Biochemist: The target is an anti-sigma factor antagonist from Streptomycetaceae, with this sequence: MPEYALTIEVRTRPVGVTVVALAGELDHHTAPRLHRAVERTAEDLPLVLDLTRLGFCDSVGVAELLFAFRRTRAAGTSLALAGTSPDLGRLLAMAGVDGLLPSHDTVDAAVGALHRGG

The starting binder is this nanobody: QLQLVETGGGLVKPGGSLRLSCVVSGFLSKFDYLAWVRQAPGKELEWVSSILLLFSIKYYEDSVKGRFTISTDNAKNTLYLQMSSLKPEDTAVYYCARLNLLSPSRDYWGQGTQVTVSS

A model of the two together, with the target as the first chain:
């Protein structure tokens, strides 16, 4: 049951920022669940992907983060990451996309950045 | 200006095979996402398969998995869709599309190629 190796929780903060929290593993088995979860969020709100409990992310996982980024750009809003691991940070840098996916240490910091910029 | 030209469509019997080609003129980057999308008569556009160039990641809609294979030939700037075990429900106009992860406003579409699966 590899597709259940990822837990996804969606909350909209009172300040008008959606937080999608991930726990477990983001890879080719689980990425479709994240894709569907993001598609169901409100398009007009900034999006935080909370990765603080994410234990594994490969190139397929990075691709899903980029699809979420593209969706926010298409809707005229923004995306931030919270809790990017050192391994994920290196993968983002190797892909040349670390500047596109701003990362913050905590969910509250990411939410604050998007609320103030929004 | 980037242009996409599809070829390879035609009439084929159920169980047959076709290979679609999409020649892309202009610049492709690693942030490009190339897709095959189809439209059956009277139906909405349906995504079929995609490849993200950044990691060469291939995606397939459930109904075509195991029957269709997407690939690229970088030397020829060409996207392919190898279709096998074709069914009447695969009948559609097939479009090649180029999307960019960094700029959604730069999506490009080809003119389409007709695939007809019929006895």
């Amino acid at each position: 049951m590899p597709e259940y190796a990822l837990t996804i929780e969606v909350r909209t903060r009172p300040v008008g920022v959606t937080v999608v929290a991930l726990a477990g593993e983001l890879d080719h088995h689980t990425a479709p669940r994240l894709h569907r979860a993001v598609e169901r969020t409100a398009e007009d709100l900034p999006l935080v992907l909370d990765l603080t409990r994410l234990g594994f992310c490969d190139s397929v996982g990075v691709a899903e983060l980029l699809f979420a980024f593209r969706r926010t750009r298409a809707a005229g809003t923004s995306l931030a990451l919270a809790g990017t691991s050192p391994d994920l940070g290196r993968l983002l840098a190797m892909a040349g996309v670390d500047g596109l996916l701003p990362s913050h240490d905590t969910v509250d910091a990411a939410v604050g950045a998007l609320h103030r910029g929004g | 200006q980037l242009q996409l030209v599809e070829t390879g469509g035609g009439l084929v019997k159920p169980g047959g095979s076709l290979r679609l080609s999409c020649v892309v003129s202009g610049f492709l980057s690693k942030f490009d996402y190339l897709a095959w999308v189809r439209q059956a008569p009277g139906k909405e556009l349906e995504w079929v398969s995609s490849i993200l160039l950044l990691f060469s990641i291939k995606y397939y809609e459930d109904s075509v998995k195991g029957r269709f294979t997407i690939s690229t030939d970088n030397a020829k700037n060409t996207l392919y869709l190898q279709m096998s075990s074709l069914k009447p429900e695969d009948t559609a106009v097939y479009y090649c599309a180029r999307l960019n992860l960094l700029s959604p406003s730069r999506d490009y579409w080809g003119q389409g190629t007709q695939v007809t699966v019929s006895s």

Structural biologist: All the structures and binding outcomes we discuss are computed, not measured.

Biochemist: Numbering sequentially along each chain, is L52F in the binder likely to hurt the interaction with the target?

Structural biologist: Yes, it is predicted to hurt. Leu52, in the binder's CDR2 loop, rests against the target's Ala63. With phenylalanine there, the complex has no reliable modelled arrangement. The rigid ring may be too bulky for the space beside that helix. The starting design remains the parent sequence, the one on which the next variant is built.

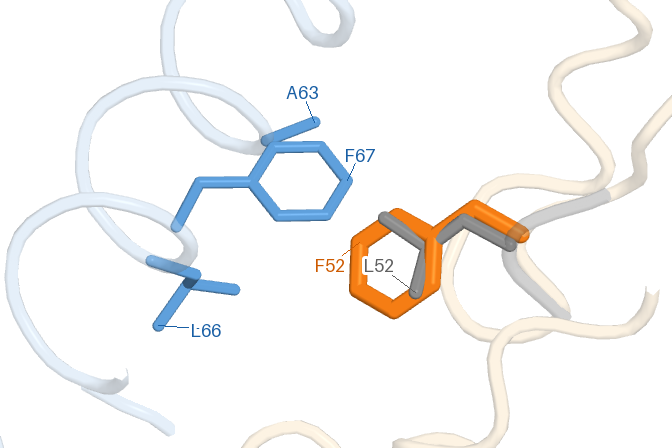
L52F, with the old side chain in gray, the new one in orange, and target residues Ala63, Leu66 and Phe67 in blue. These views use one predicted model apiece and draw its polar contacts as dashes; some don't hold up in repeat predictions, and the text doesn't count them.

Biochemist: Could R106S weaken the interaction?

Structural biologist: Unlikely; it is expected to strengthen it. Neither arginine nor serine at this CDR3 position keeps a steady contact with the target, so the contacts don't explain the gain. R106S becomes part of the parent sequence.

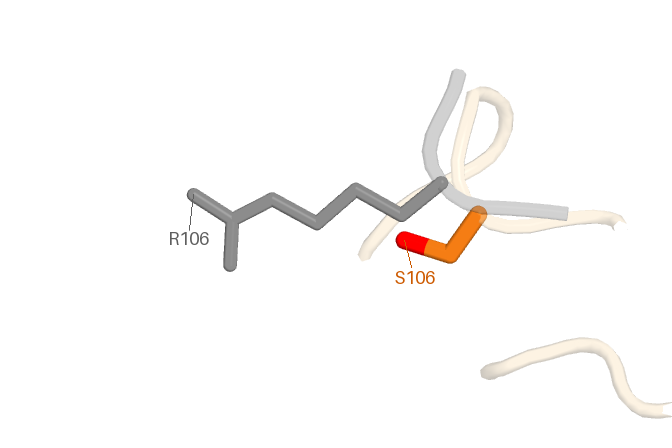
R106S, with no target residue near enough to be drawn.

Biochemist: What outcome would you anticipate for F55R?

Structural biologist: A large decline in predicted binding. Phe55 in CDR2 lies against the target's Ser59, Val62, Leu91 and Ala95, a mostly nonpolar patch. The arginine variant can't be placed on the target with confidence. Burying a charge on such a surface is probably costly, as is giving up the ring.

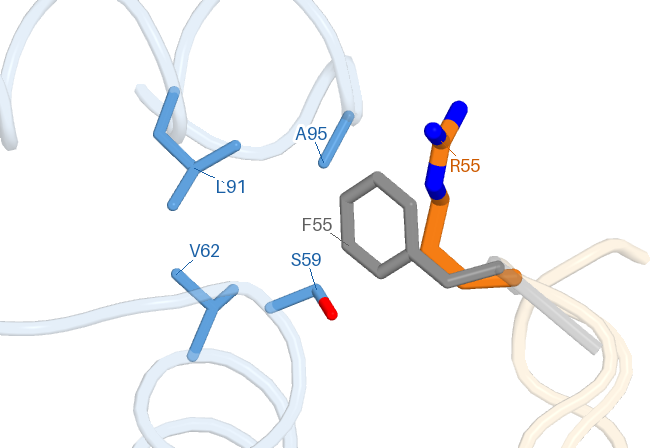
F55R laid onto the earlier design's pose, with target residues Ser59, Val62, Leu91 and Ala95.

Biochemist: I'm deciding whether to order K30T. Does it bind better or worse than the parent sequence?

Structural biologist: Worse; predicted binding drops. Lys30 in CDR1 donates a hydrogen bond to the backbone of the target's Ala95, while threonine makes no lasting contact. Threonine can form hydrogen bonds too, but it is presumably too short to reach.

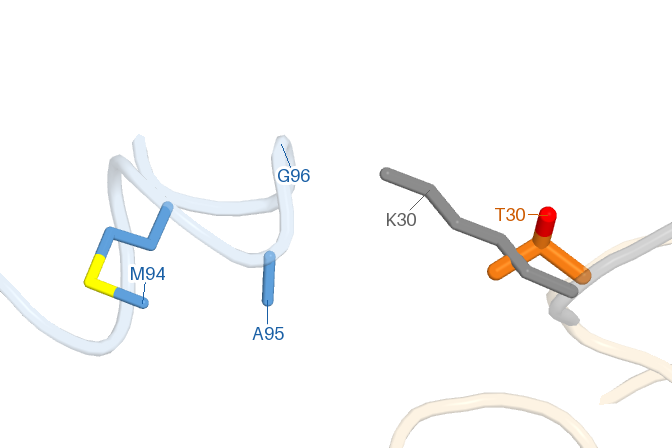
K30T beside target residues Met94, Ala95 and Gly96.

Biochemist: Does L99W give the target a stronger partner than the parent sequence?

Structural biologist: No, a weaker one, by the prediction. Leu99 in CDR3 leans on the target's Arg70. Tryptophan does the same, and the binder's Leu101 now meets Arg70 as well. The contacts don't account for the decline, and they show that extra contact need not mean a better fit.

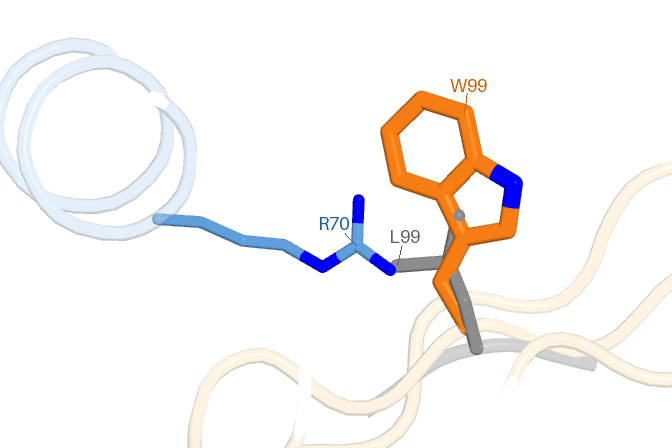
L99W next to the target's Arg70.

Biochemist: Is P104F likely to hurt the interaction?

Structural biologist: Yes, the prediction is that it does. Pro104 in CDR3 nestles against the target's Arg70, Arg73 and Ala74, and its backbone forms a hydrogen bond with Arg70. The phenylalanine variant has no trustworthy pose. I infer that proline's compact ring fits this stretch of helix, or that its restricted backbone holds the loop in shape.

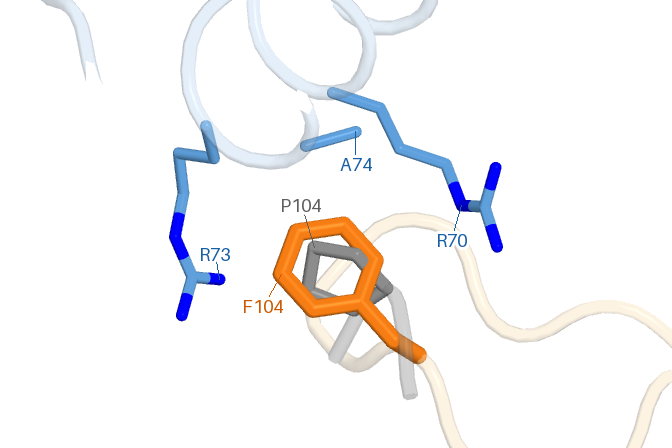
P104F with target residues Arg70, Arg73 and Ala74.

Biochemist: Could S103D weaken the interaction?

Structural biologist: Unlikely; the modelled interaction gets stronger. Ser103 in CDR3 only grazes the target's Arg70, and aspartate does no more, so direct contact doesn't explain it. A negative charge may be favorable in the neighborhood of the target's Arg70 and Arg73, since charges attract without touching. S103D joins R106S in the parent sequence.

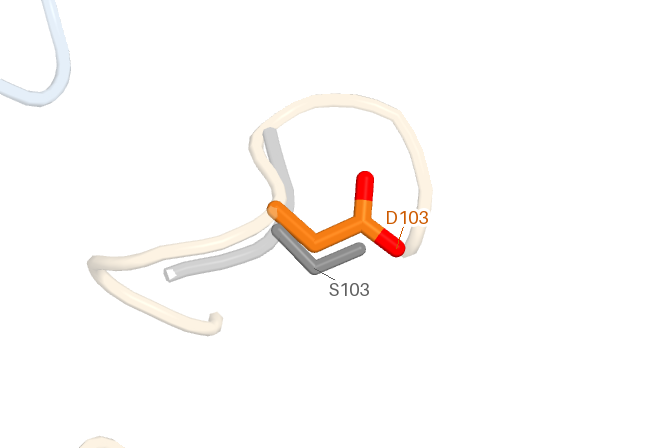
S103D, with no target residue close enough to appear.

Biochemist: What would you expect from F55N?

Structural biologist: A steep fall in predicted binding. Asparagine forms a hydrogen bond to the backbone of the target's Ser59, but gives up the ring's packing against Ser59, Val62 and Ala95. Other binder residues shift too: Leu54 leaves the target's Ala95, Leu52 moves from its Ala63 to its Phe67, and Leu102 picks up its Phe69. A polar contact seems a poor exchange for broad nonpolar coverage.

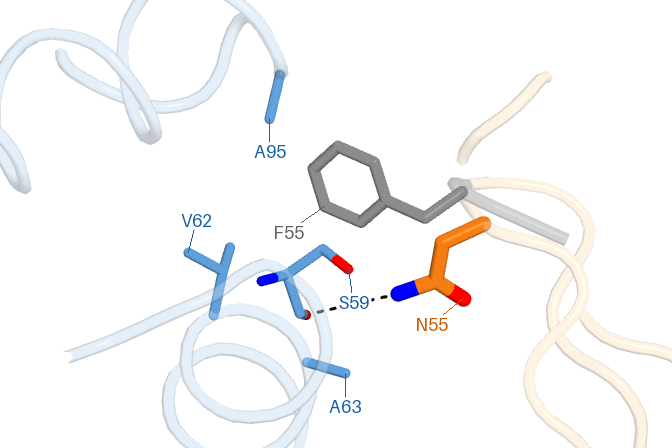
F55N among target residues Ser59, Val62, Ala63 and Ala95.

Biochemist: If I order L99G, should it bind better or worse than the parent sequence?

Structural biologist: Worse, according to the prediction. Glycine has no side chain to replace leucine's contact with the target's Arg70. The binder's Tyr33 gains packing and a hydrogen bond with that arginine, but apparently this doesn't compensate. Glycine may also make CDR3 more flexible.

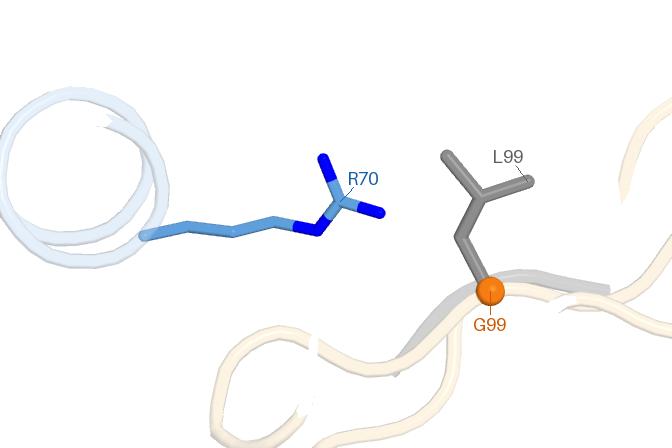
L99G beside the target's Arg70.

Biochemist: Does Y59N make the binder a stronger partner?

Structural biologist: No, it is predicted to make a far weaker one. The binder's Tyr59, in CDR2, sits against the target's Phe67. Asparagine loses that contact and merely brushes the target's His28. The pairing of aromatic rings probably buries surface that a small amide cannot cover.

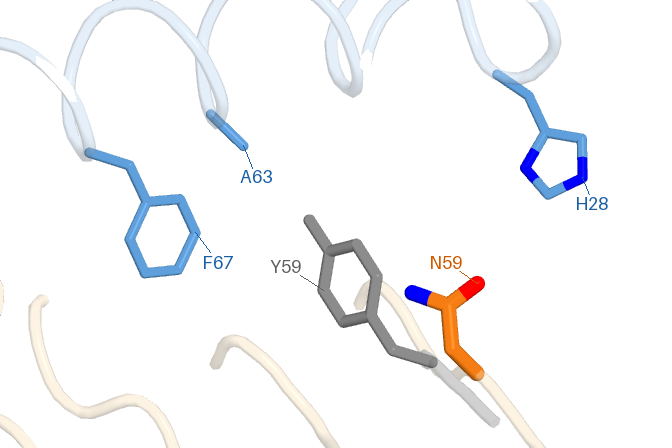
Y59N with target residues His28, Ala63 and Phe67.

Biochemist: Is Y59G likely to hurt the interaction?

Structural biologist: Yes, it is expected to. Removing the side chain ends the packing against the target's Phe67 and leaves this position with no stable contact. That again points to the ring, although the contacts don't show why glycine costs less than asparagine.

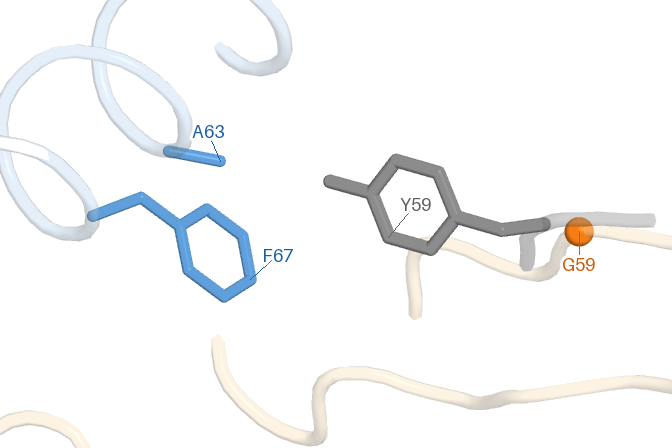
Y59G near target residues Ala63 and Phe67.

Biochemist: Could L99Y weaken the interaction?

Structural biologist: Unlikely; predicted binding stays similar. Tyrosine only skims the target's Arg70, where leucine packs against it. Tryptophan keeps that packing and fares worse, so contact with Arg70 alone doesn't explain this position's preferences. The parent sequence keeps Leu99.

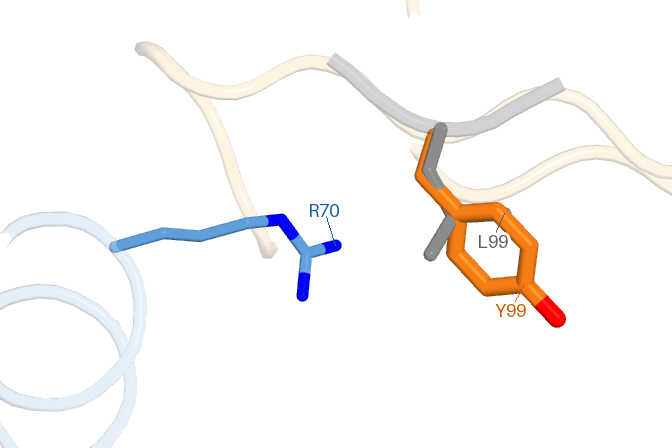
L99Y alongside the target's Arg70.

Biochemist: What do you anticipate for F31S?

Structural biologist: A large decline in computed binding. Phe31 in CDR1 covers the target's Val97, and serine finds no steady partner. The binder's Leu99 also loses the target's Arg70, while its Leu102 gains the target's Phe69. A small polar side chain probably leaves the hydrophobic valine poorly shielded from water.

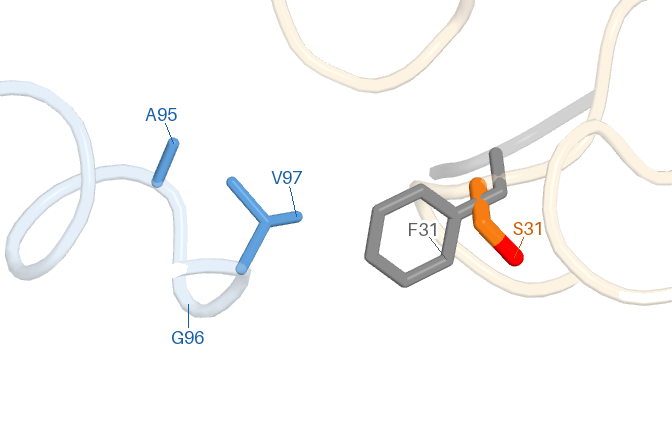
F31S with target residues Ala95, Gly96 and Val97.

Biochemist: I'm considering ordering F55I. Is it better or worse than the parent sequence?

Structural biologist: Far worse; predicted binding drops sharply. Phenylalanine spans the target's Ser59, Val62 and Ala95, whereas the isoleucine variant gives no dependable pose. Isoleucine is hydrophobic too, which suggests that this patch needs the reach or flat shape of the ring as well.

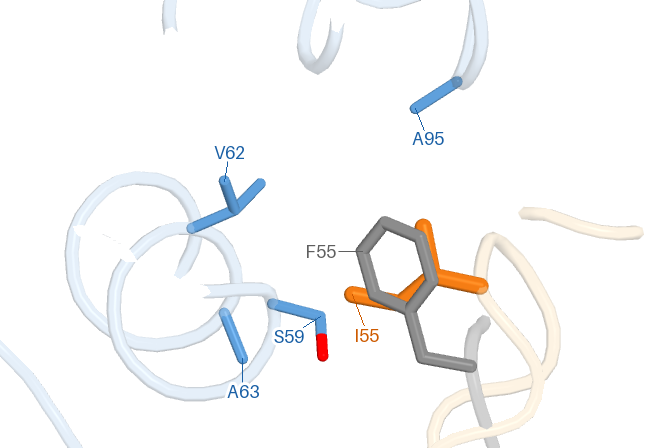
F55I beside target residues Ser59, Val62, Ala63 and Ala95.

Biochemist: Does P104V give the target a stronger partner?

Structural biologist: No, the modelled partner is weaker. Valine touches the target's Arg70, Arg73 and Ala74 just as proline does, so the contacts offer no explanation. Taken with P104F, it suggests that proline matters for the way it constrains the CDR3 backbone.

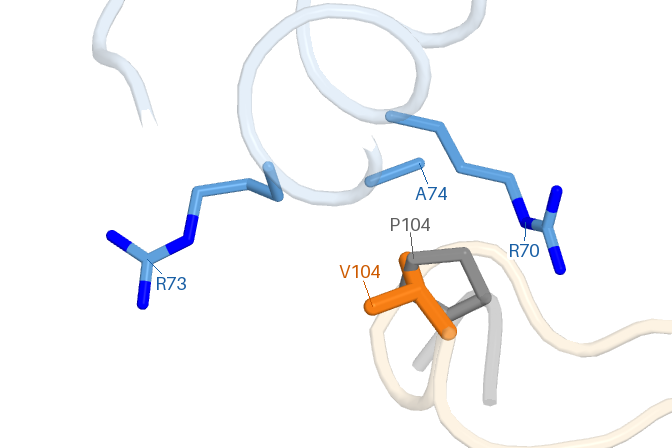
P104V against target residues Arg70, Arg73 and Ala74.

Biochemist: Would Y59D hurt the interaction?

Structural biologist: Yes, it lowers predicted binding. Aspartate gives up tyrosine's contact with the target's Phe67 and forms nothing lasting in its place. A short carboxylate that prefers water is presumably a poor match for the face of a phenyl ring.

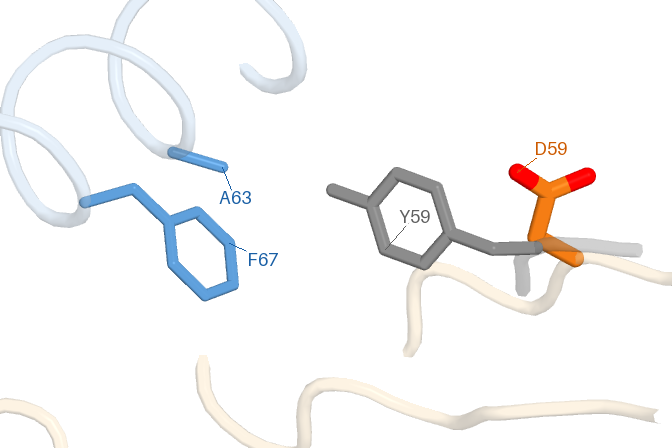
Y59D with target residues Ala63 and Phe67.

Biochemist: Could F55L weaken the interaction?

Structural biologist: Yes, it is predicted to weaken it greatly. On the target, leucine keeps Val62 and adds Ala63, but loses Ser59 and Ala95. The binder's Leu54 slides from the target's Ala95 to its Val97. In CDR1, Lys30 loses its hydrogen bond to Ala95, and Phe31 comes off Val97. I infer that Phe55 helps seat both loops, so even a conservative mutation has distant effects.

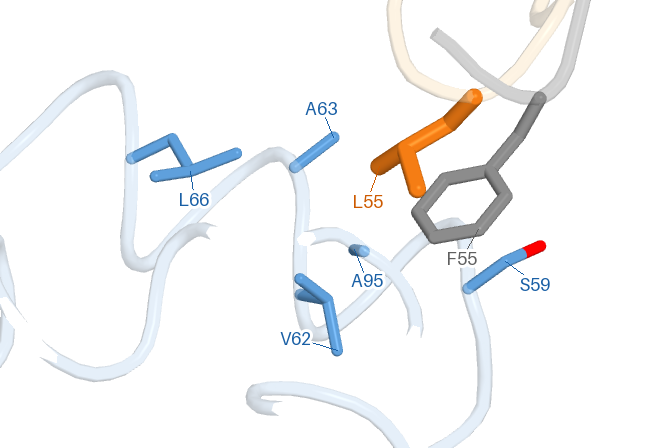
F55L among target residues Ser59, Val62, Ala63, Leu66 and Ala95.

Biochemist: What outcome would you anticipate for L52V?

Structural biologist: An improvement in predicted binding. Leucine rests on the target's Ala63, whereas valine meets its Phe67. The binder's Tyr33 gains packing and a hydrogen bond with the target's Arg70, and its Leu102 reaches the target's Phe69. A smaller nonpolar side chain may let the surfaces settle together, which also fits the decline with the bulkier phenylalanine. L52V goes into the parent sequence.

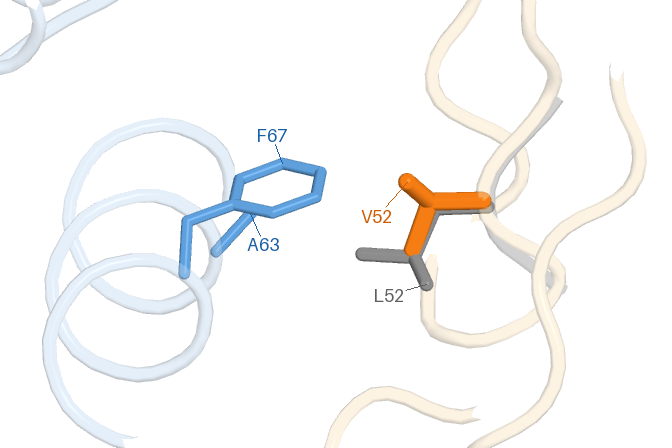
L52V beside target residues Ala63 and Phe67.

Biochemist: If I order Y59R, should it bind better or worse than the parent sequence?

Structural biologist: Much worse, by the prediction. Arginine gives up the target's Phe67 and makes only glancing contact with its Pro32. The binder's Tyr33 also loses its packing and hydrogen bond with the target's Arg70. Every replacement at this position loses Phe67 and fares worse, whatever its charge, so the missing ring is the likeliest common cause.

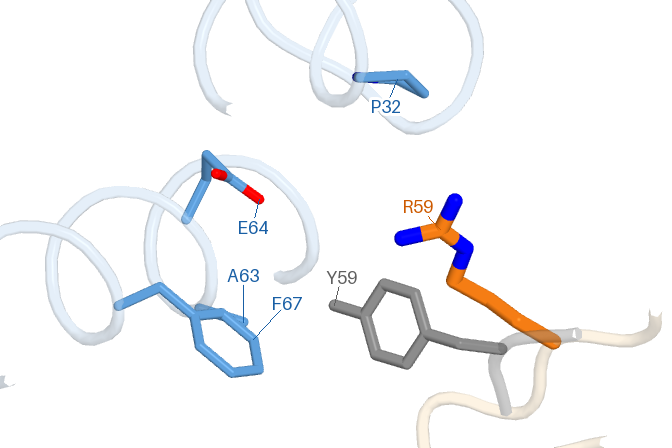
Y59R with target residues Pro32, Ala63, Glu64 and Phe67.

Biochemist: Which variant comes out best overall?

Structural biologist: The one carrying L52V+S103D+R106S. It is predicted to bind far better than the starting design, and its interface is modelled with confidence. Its sequence is: QLQLVETGGGLVKPGGSLRLSCVVSGFLSKFDYLAWVRQAPGKELEWVSSIVLLFSIKYYEDSVKGRFTISTDNAKNTLYLQMSSLKPEDTAVYYCARLNLLDPSSDYWGQGTQVTVSS

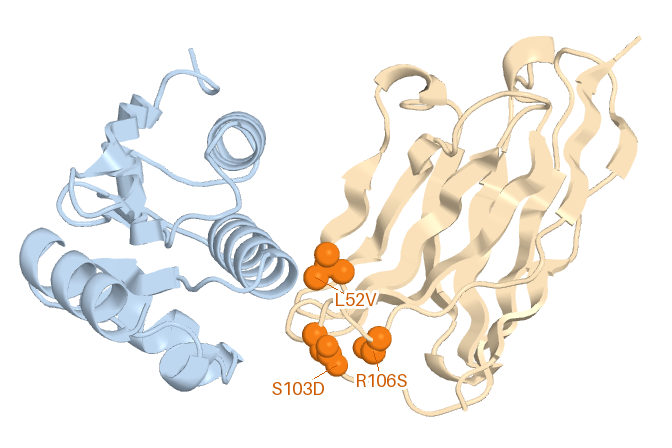
The whole final complex, with the target in pale blue, the binder in pale orange, and the side chains changed by L52V+S103D+R106S as orange spheres.

Biochemist: So what does this target want from a binder?

Structural biologist: The predictions favor aromatic side chains on the nonpolar parts of a largely helical site. The binder's Phe55 lies on the target's Ser59 and Val62, its Phe31 on Val97, and its Tyr59 on Phe67. The largest predicted losses come from these positions, and at 55 even leucine and isoleucine are poor substitutes.

Around those rings, the predictions favor a small hydrophobic residue at binder position 52, lysine at 30 to reach the backbone of the target's Ala95, and proline at 104. At 99, leucine and tyrosine do about equally well. Aspartate at 103 and serine at 106 each help with little or no direct contact. Both make CDR3 more negative, which may suit the target's Arg70 and Arg73.

Other binder residues contribute in the model, though no variant tests them. Tyr33 and the backbone of Asn100 form hydrogen bonds with the target's Arg70, and the binder's Asp107 makes a salt bridge to it. The binder's Leu54, Ile57, Leu101 and Leu102 extend the hydrophobic surface.

The predictions argue against removing the rings at binder positions 31, 55 and 59, shortening Lys30, replacing Pro104, putting a bulky ring at 52, or using glycine or tryptophan at 99.